# Fitting an antibody to the surface of MazF4

How do you bind a surface where acidic side chains sit among a tyrosine, a glutamine and exposed leucines? Water already serves the polar groups well, so a binder has to replace the interactions it displaces while also fitting the greasy parts. That was the problem this site on the endoribonuclease MazF4, from Actinomycetes, posed for a series of antibody Fv variants.

The target sequence: MNRGMRSQAYQVDLGHGPKPWVILSNNSRNKNLDTVLAARITTTSKNAHIPTVVALTAADPLVGFALVDDIVQLYHEELTESLGALSAPTMQEISKALRIALP

The starting antibody: VH: EVQLVQSGAEVKKPGASVKVSCKASGYTFTSAAMHWVRQAPGQGLEWIGYIIRASGEATYRRKFQGRVTMTADTSTSTVYMELSSLRSEDTAVYYCARKDYGSYELEYWGQGTLVTVSS VL: DVQVTQSPSSLSASVGDRVTITCRSSQSVLSIKGRNYLSWYLHKPGKAPQLLIYEASNRASGVPDRFSGSGSGTDFTLTISSLQPEDFATYYCQQIFYSPRTFGQGTKVEIK

The predicted pose of the binder on its target:
Amino acid sequence: MNRGMRSQAYQVDLGHGPKPWVILSNNSRNKNLDTVLAARITTTSKNAHIPTVVALTAADPLVGFALVDDIVQLYHEELTESLGALSAPTMQEISKALRIALP
Amino acid sequence: EVQLVQSGAEVKKPGASVKVSCKASGYTFTSAAMHWVRQAPGQGLEWIGYIIRASGEATYRRKFQGRVTMTADTSTSTVYMELSSLRSEDTAVYYCARKDYGSYELEYWGQGTLVTVSS
Amino acid sequence: DVQVTQSPSSLSASVGDRVTITCRSSQSVLSIKGRNYLSWYLHKPGKAPQLLIYEASNRASGVPDRFSGSGSGTDFTLTISSLQPEDFATYYCQQIFYSPRTFGQGTKVEIK
Repeated sequence: MNRGMRSQAYQVDLGHGPKPWVILSNNSRNKNLDTVLAARITTTSKNAHIPTVVALTAADPLVGFALVDDIVQLYHEELTESLGALSAPTMQEISKALRIALP
Repeated sequence: EVQLVQSGAEVKKPGASVKVSCKASGYTFTSAAMHWVRQAPGQGLEWIGYIIRASGEATYRRKFQGRVTMTADTSTSTVYMELSSLRSEDTAVYYCARKDYGSYELEYWGQGTLVTVSS
Repeated sequence: DVQVTQSPSSLSASVGDRVTITCRSSQSVLSIKGRNYLSWYLHKPGKAPQLLIYEASNRASGVPDRFSGSGSGTDFTLTISSLQPEDFATYYCQQIFYSPRTFGQGTKVEIK
């Protein structure tokens, strides 16, 4: 059974140490393919005003900002440590941000 | 230089279990997974699954679900694959393998461990 | 599971021959970014498999120029332009786009 499912956050190390990522792709894709589509979560608020940047809230398992227009394909095997799932309201904001980034 | 050194050949009876080890050495990027692949005599290569070394979490091909268990000992840079309820068709050479950082193909392979299941 | 089928299952050839092996995936392994998730391996008895070609057409480090890969989507070809004595082996393609990853059944290249 594949590891990564939509709304889950994981640590992923792409060569510069572990960084948090949230899985955006639908679960039919996640179960069928070796890969997921994910957005990076950053701790800085430099660009928090940008419509494709979604602030995480107290309902989420970590603090930060999802950079929803910065979509990367990741293999399930790259998802190392689960950080929990983002809340439904946050995922709704992420879905809105995706519609802006991917018309 | 990455090296993967596996434990030696094993002879087992049907219904037994076998545990194969794979020790990694040399410079490595923080590659998350160690994969296992086997080849039965006269057959092709068959992917079994992988383990995430840091978390100890594993993913298995459905065919092996319930019979295979993968574990990791990060202190010794060793992963293990245990296959239970052995059958004659489990006779194979078992390989550990991993990708290099930045690629998705299995570039580094252990020398293989022959497991023979015979009554 | 996505089936990957090689043709032929075996062939006999002489040193210097051009050898062509095909691989067909039951579903396309071409991503929307244009990458083909299809690899080729060489396997000799008593040795670990060796990566030859990645992403359909790129030679792995240290692989001689006589090995080339081509194709896209569902149909792929490995070509050995001038077979050498060390090339008598079994060749496998593998798709790594769909879960689970699957190997072809192998193509054994034997001396004529």

All structures and binding effects here were computed, and none was measured in an experiment. Numbering runs sequentially along each chain, with antibody residues marked heavy or light. Each step was compared with the parent sequence, meaning the best design up to that point.

## The heavy and light CDR3 loops and their neighbours

With heavy Y101W, predicted binding came out weaker than for the parent sequence. The tyrosine, in CDR-H3, had rested against target L14 and G15. Tryptophan may have been too bulky for that loop, but it could not be placed reliably, and the tyrosine stayed.

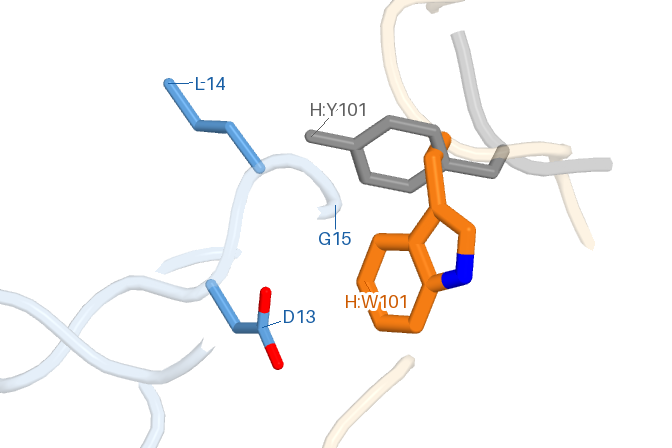
Heavy Y101W beside target D13, L14 and G15, with the old side chain gray, the new one orange and target residues blue. Dashes in these pictures mark polar contacts in a single prediction; the text follows the consensus of the predictions, so the two can differ.

Against the parent sequence, light S99K likely lost on predicted binding. This CDR-L3 serine had hydrogen-bonded to target N2, touched D34 and paired backbone to backbone with N32. Lysine might seem a natural partner for an aspartate, but perhaps the close backbones left it too little room. Its position was uncertain, and the swap was dropped.

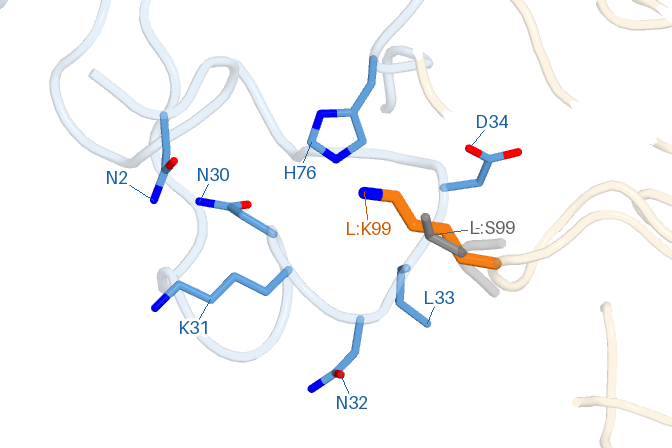
Light S99K among target N2, N32, L33 and D34.

Following heavy Y50F+Y101F+Y104R, computed binding was reduced. Heavy Y50, in CDR-H2, had leaned on target E77 and hydrogen-bonded to its backbone, while heavy Y101 met target L14 and G15, and heavy Y104 met target Y75. Phenylalanine lacks tyrosine's hydrogen-bonding hydroxyl, but with three swaps and no dependable structure, none could be singled out. All were set aside.

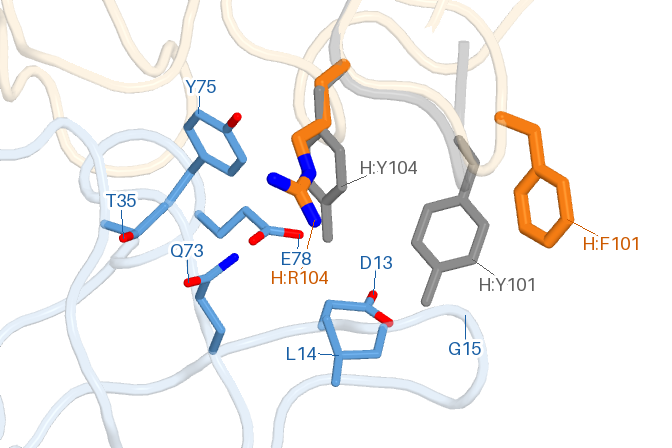
Heavy Y104R and Y101F laid onto the earlier design's pose, near target L14, G15, Y75 and E78.

## Around the target's glutamates and Y75

The modelled interface after heavy S31T+K99R and light I32F was plausibly more stable. Heavy K99, in CDR-H3, had only grazed target E77 and E78, whereas arginine formed salt bridges with both. Its broad guanidinium group can serve neighbouring carboxylates at once.

Heavy T31, in CDR-H1, reached target D13, where serine had found no steady partner. Light position 32, in CDR-L1, made no lasting contact before or after, and light R101 lost its packing on target Y75. The new arginine was a tempting explanation, although this step did not isolate it. All three swaps were carried forward.

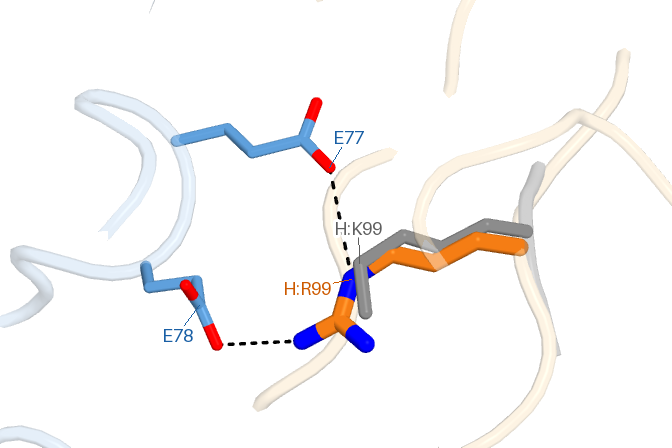
Heavy K99R with target E77 and E78.

Heavy Y104R alone gave what was predicted to be a better binder than the parent sequence. The tyrosine had lain against target Y75 and E78. Arginine kept the Y75 contact, made a salt bridge to E78 and hydrogen-bonded to the backbone of target Q73, so it seemed to supply both packing and a matching charge.

Nearby, heavy R99 gave up its bridge to target E78 and settled against Y75 and E77. Light S31 gained a hydrogen bond to target Q73, while light I96 lost its backbone bond to target Y75. The swap was kept. Its earlier appearance in a losing trio may have reflected its companions or the different parent sequence.

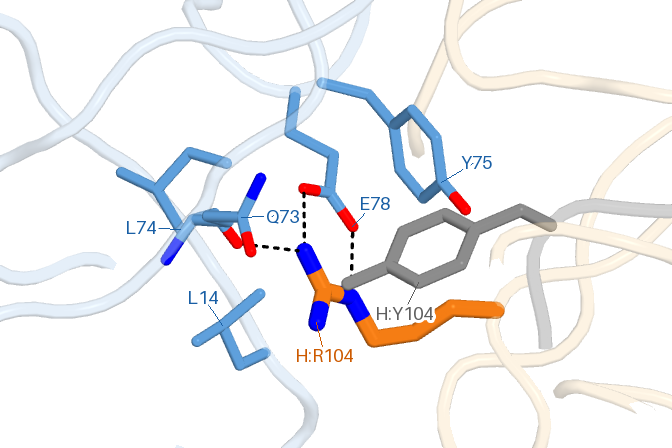
Heavy Y104R beside target Q73, Y75 and E78.

Predicted binding with heavy A33Y worsened sharply. This CDR-H1 alanine had sat against target E77, a residue already surrounded by antibody side chains. A tyrosine ring probably crowded that space, though no trustworthy pose emerged to show it. Alanine remained.

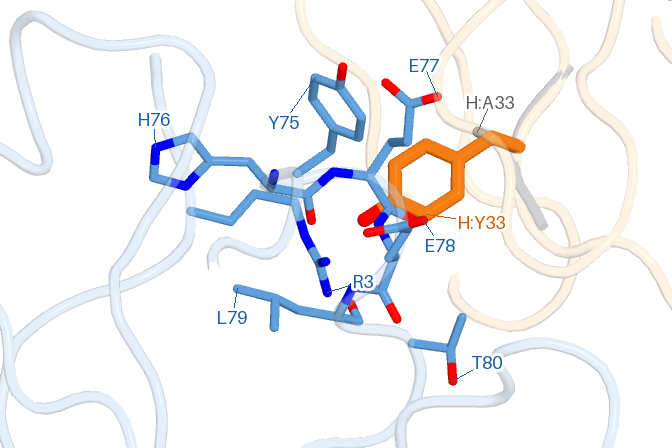
Heavy A33Y laid onto the earlier design's pose, near target E77, E78 and T80.

With light Y37D, computed binding came out stronger than for the parent sequence. The CDR-L1 tyrosine had touched target Q73 and Y75, hydrogen-bonding only to Q73. Aspartate bonded to both and still packed on Y75, suggesting that a compact acceptor suited those two donors.

Elsewhere, heavy R99 regained its salt bridge and packing with target E78 but left Y75. Light F32 picked up target I71, and heavy A33 eased away from target E77. This variant became the parent sequence.

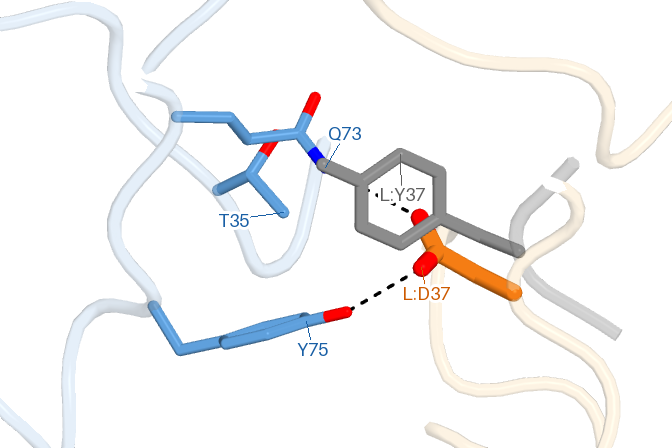
Light Y37D with target T35, Q73 and Y75.

## Target Q73 and the edges of the site

Against the parent sequence, light R35Q+I96F+F97R likely lost on modelled binding, and by a wide margin. Light R35 had packed on and hydrogen-bonded to target Y75, but glutamine held no steady contact. Light F96 touched Y75 as isoleucine had. Light R97 kept the backbone bond to target D34 and added a bond to Q73, yet it abandoned the packing on L33 and brought positive charge close to target R29.

Hydrogen bonds also vanished from light S31 and F32 to target Q73, and from light S99 to target D34. Repulsion and lost contacts may both have mattered, and none of the swaps was kept.

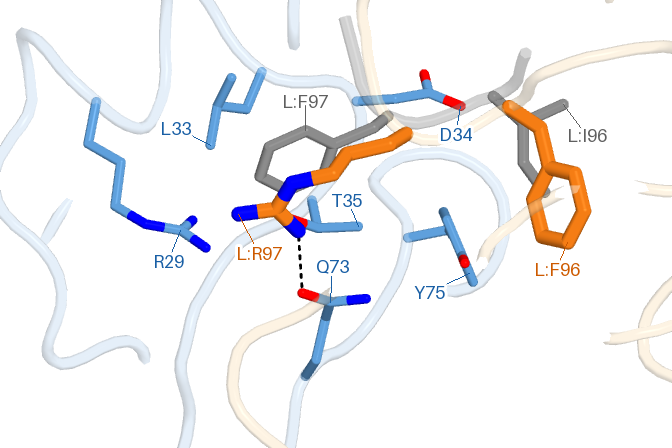
Light F97R and I96F among target R29, L33, D34, Q73 and Y75.

Following light S31N, predicted binding was reduced. Serine had hydrogen-bonded to target Q73, and asparagine merely rested against it. Next door, light F32 lost both its backbone bond and its packing there, while light R35 stopped packing on target Y75. A slightly longer side chain apparently disturbed this stretch of CDR-L1, and serine stayed.

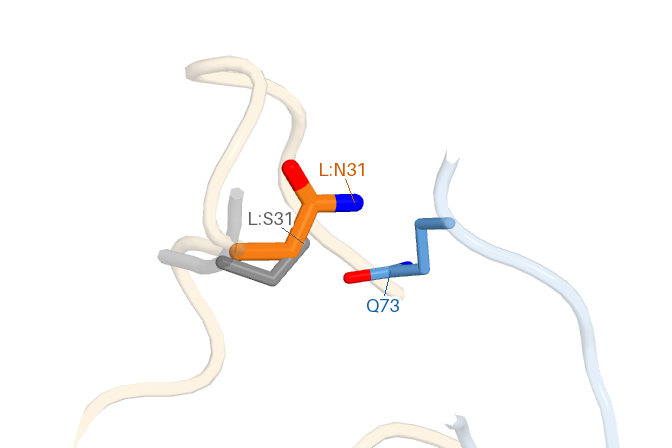
Light S31N next to target Q73.

The computed interface after heavy A33R+E57Y and light S31Q was plausibly far less stable. Heavy A33 had just brushed target E77, heavy E57 in CDR-H2 had formed a salt bridge with target R3, and light S31 had bonded to target Q73. The swaps removed a complementary charge and enlarged two small residues. The structure was too uncertain to apportion blame, and the variant was discarded.

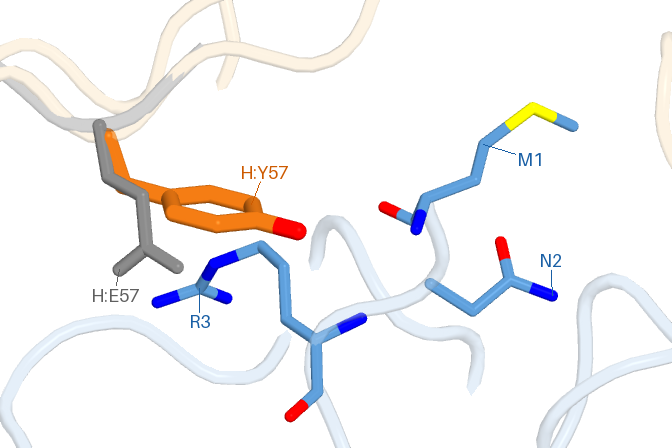
Heavy E57Y laid onto the earlier design's pose, beside target M1, N2 and R3.

## Light CDR3 and the target loop around D34

Light R101E gave what was expected to be a far poorer binder than the parent sequence. This arginine had bridged target D34 and E77. Glutamate could not be positioned with confidence, but a negative charge between two acids would presumably turn attraction into repulsion. Arginine was retained.

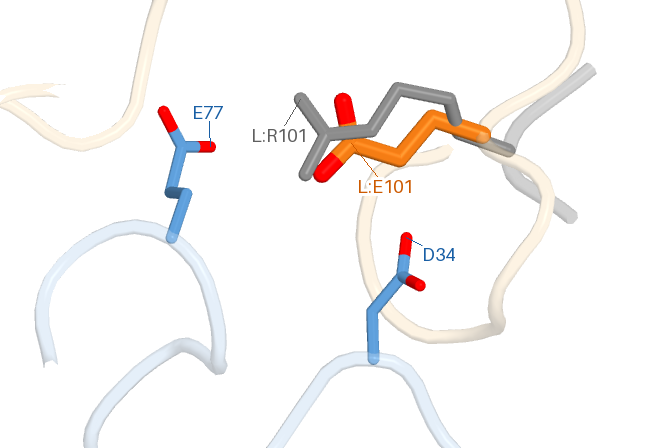
Light R101E laid onto the earlier design's pose, with target D34 and E77.

Modelled binding with light S99Y worsened greatly. By now the serine had hydrogen bonds to target N2 and D34, backbone pairing with N32 and packing on L33. Tyrosine had no well-defined placement and was not kept. Like the lysine result, this suggested a niche sized for a small polar residue.

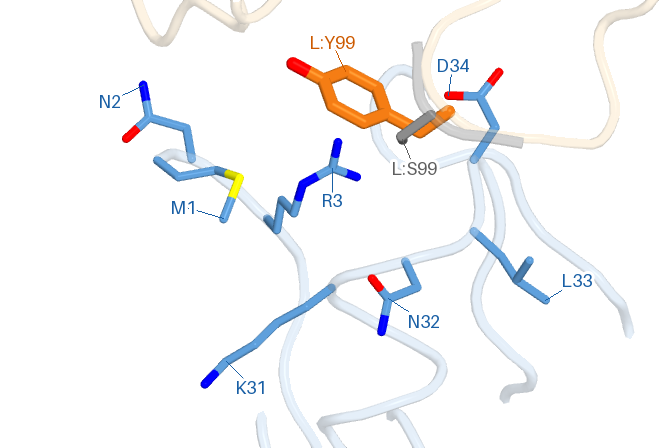
Light S99Y among target N2, N32, L33 and D34.

With heavy R104V and light S99K+R101Y, predicted binding came out much weaker. The step removed the arginine that had paired with target E78 and the one that had bridged target D34 and E77, and it again replaced the serine beside target N2. No reliable geometry was available, so the loss of charge pairing was only a probable contributor. The parent sequence stood.

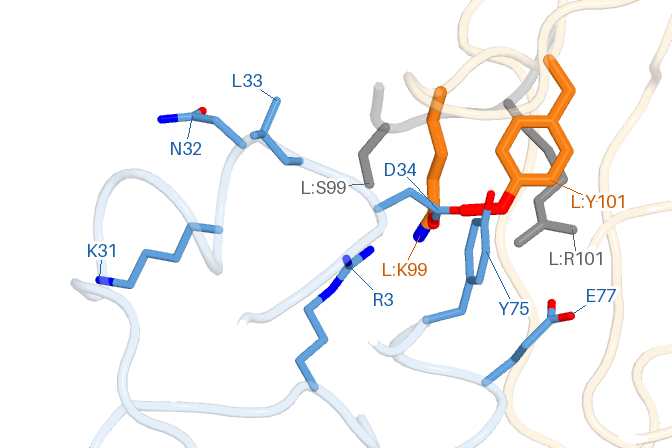
Light S99K and R101Y near target N32, D34, Y75 and E77.

## Contacts across both chains

Against the parent sequence, heavy Y101K with light D37Q+S99M likely lost heavily on computed binding. Heavy Y101 had covered target D13, L14 and G15, while lysine reached only G15. Light Q37 kept a hydrogen bond to target Y75 but lost the packing there and the bond to Q73. Light M99 preserved the backbone pairing with target N32 and touched D34, without serine's bonds to N2 and D34.

Heavy A33 regained contact with target E77, but heavy T59 lost its bond to the target M1 backbone, and light S31 and F32 lost theirs to target Q73. The cost may have been spread across the interface, and all three swaps were dropped.

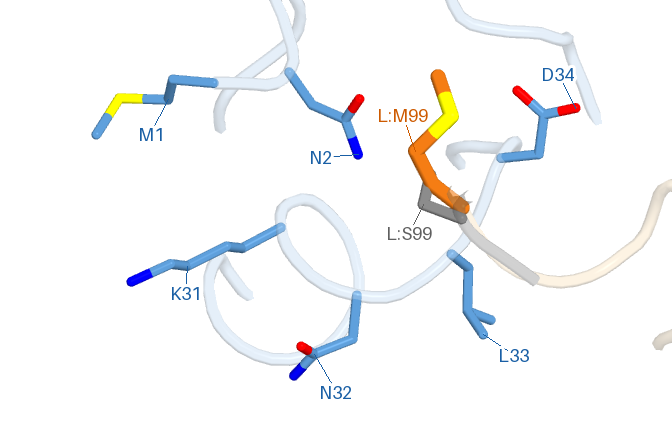
Light S99M beside target M1, N2, N32 and D34.

Following heavy E57D+R104H and light F97L, predicted binding was reduced. Heavy D57 preserved the salt bridge to target R3, and light L97 preserved both the packing on target L33 and the backbone bond to D34. Heavy H104 still touched target Y75 but lacked the links to E78 and Q73.

Light F32 also lost its bond to target Q73 and light R35 its packing on Y75, although heavy A33 regained target E77. Histidine, shorter than arginine and mostly neutral, was the natural suspect, but it was never tried alone. The parent sequence was unchanged.

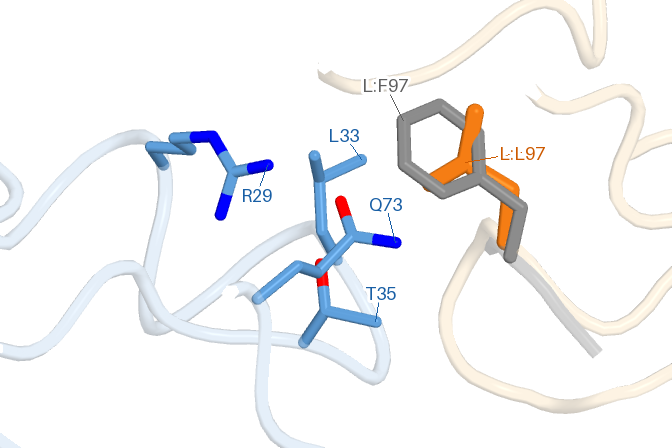
Light F97L near target R29, L33, T35 and Q73.

## The interface as a whole

The best design in the series carried heavy S31T+K99R+Y104R and light I32F+Y37D. It was predicted to bind far better than the start, with moderate confidence in the modelled interface.

Its sequence: VH: EVQLVQSGAEVKKPGASVKVSCKASGYTFTTAAMHWVRQAPGQGLEWIGYIIRASGEATYRRKFQGRVTMTADTSTSTVYMELSSLRSEDTAVYYCARRDYGSRELEYWGQGTLVTVSS VL: DVQVTQSPSSLSASVGDRVTITCRSSQSVLSFKGRNDLSWYLHKPGKAPQLLIYEASNRASGVPDRFSGSGSGTDFTLTISSLQPEDFATYYCQQIFYSPRTFGQGTKVEIK

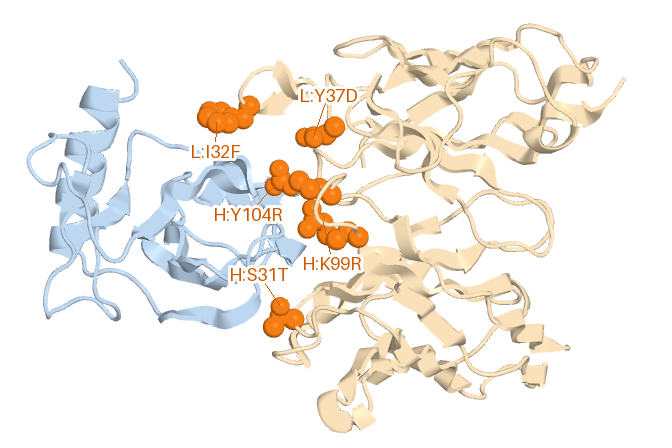
The whole final complex, with the target pale blue, the binder pale orange and side chains that differ from the start as orange spheres.

So what did this target want? The predictions favored arginines facing its acids: heavy R99 at target E77 and E78, heavy R104 at E78, and light R101 at D34 and E77. The charge matching was local, since the favored design also had an acid, heavy E57, facing target R3.

Around target Q73 and Y75, the predictions favored short hydrogen-bonding residues, light S31 and D37, supported by light F32 and R35. Heavy Y101 covered the target loop around L14, and light F97 supplied a hydrophobic partner for target L33.

They argued against bulk at heavy A33 and light S99, a larger ring at heavy Y101, and charge reversal at light R101. More tentatively, they disfavored positive charge beside target R29.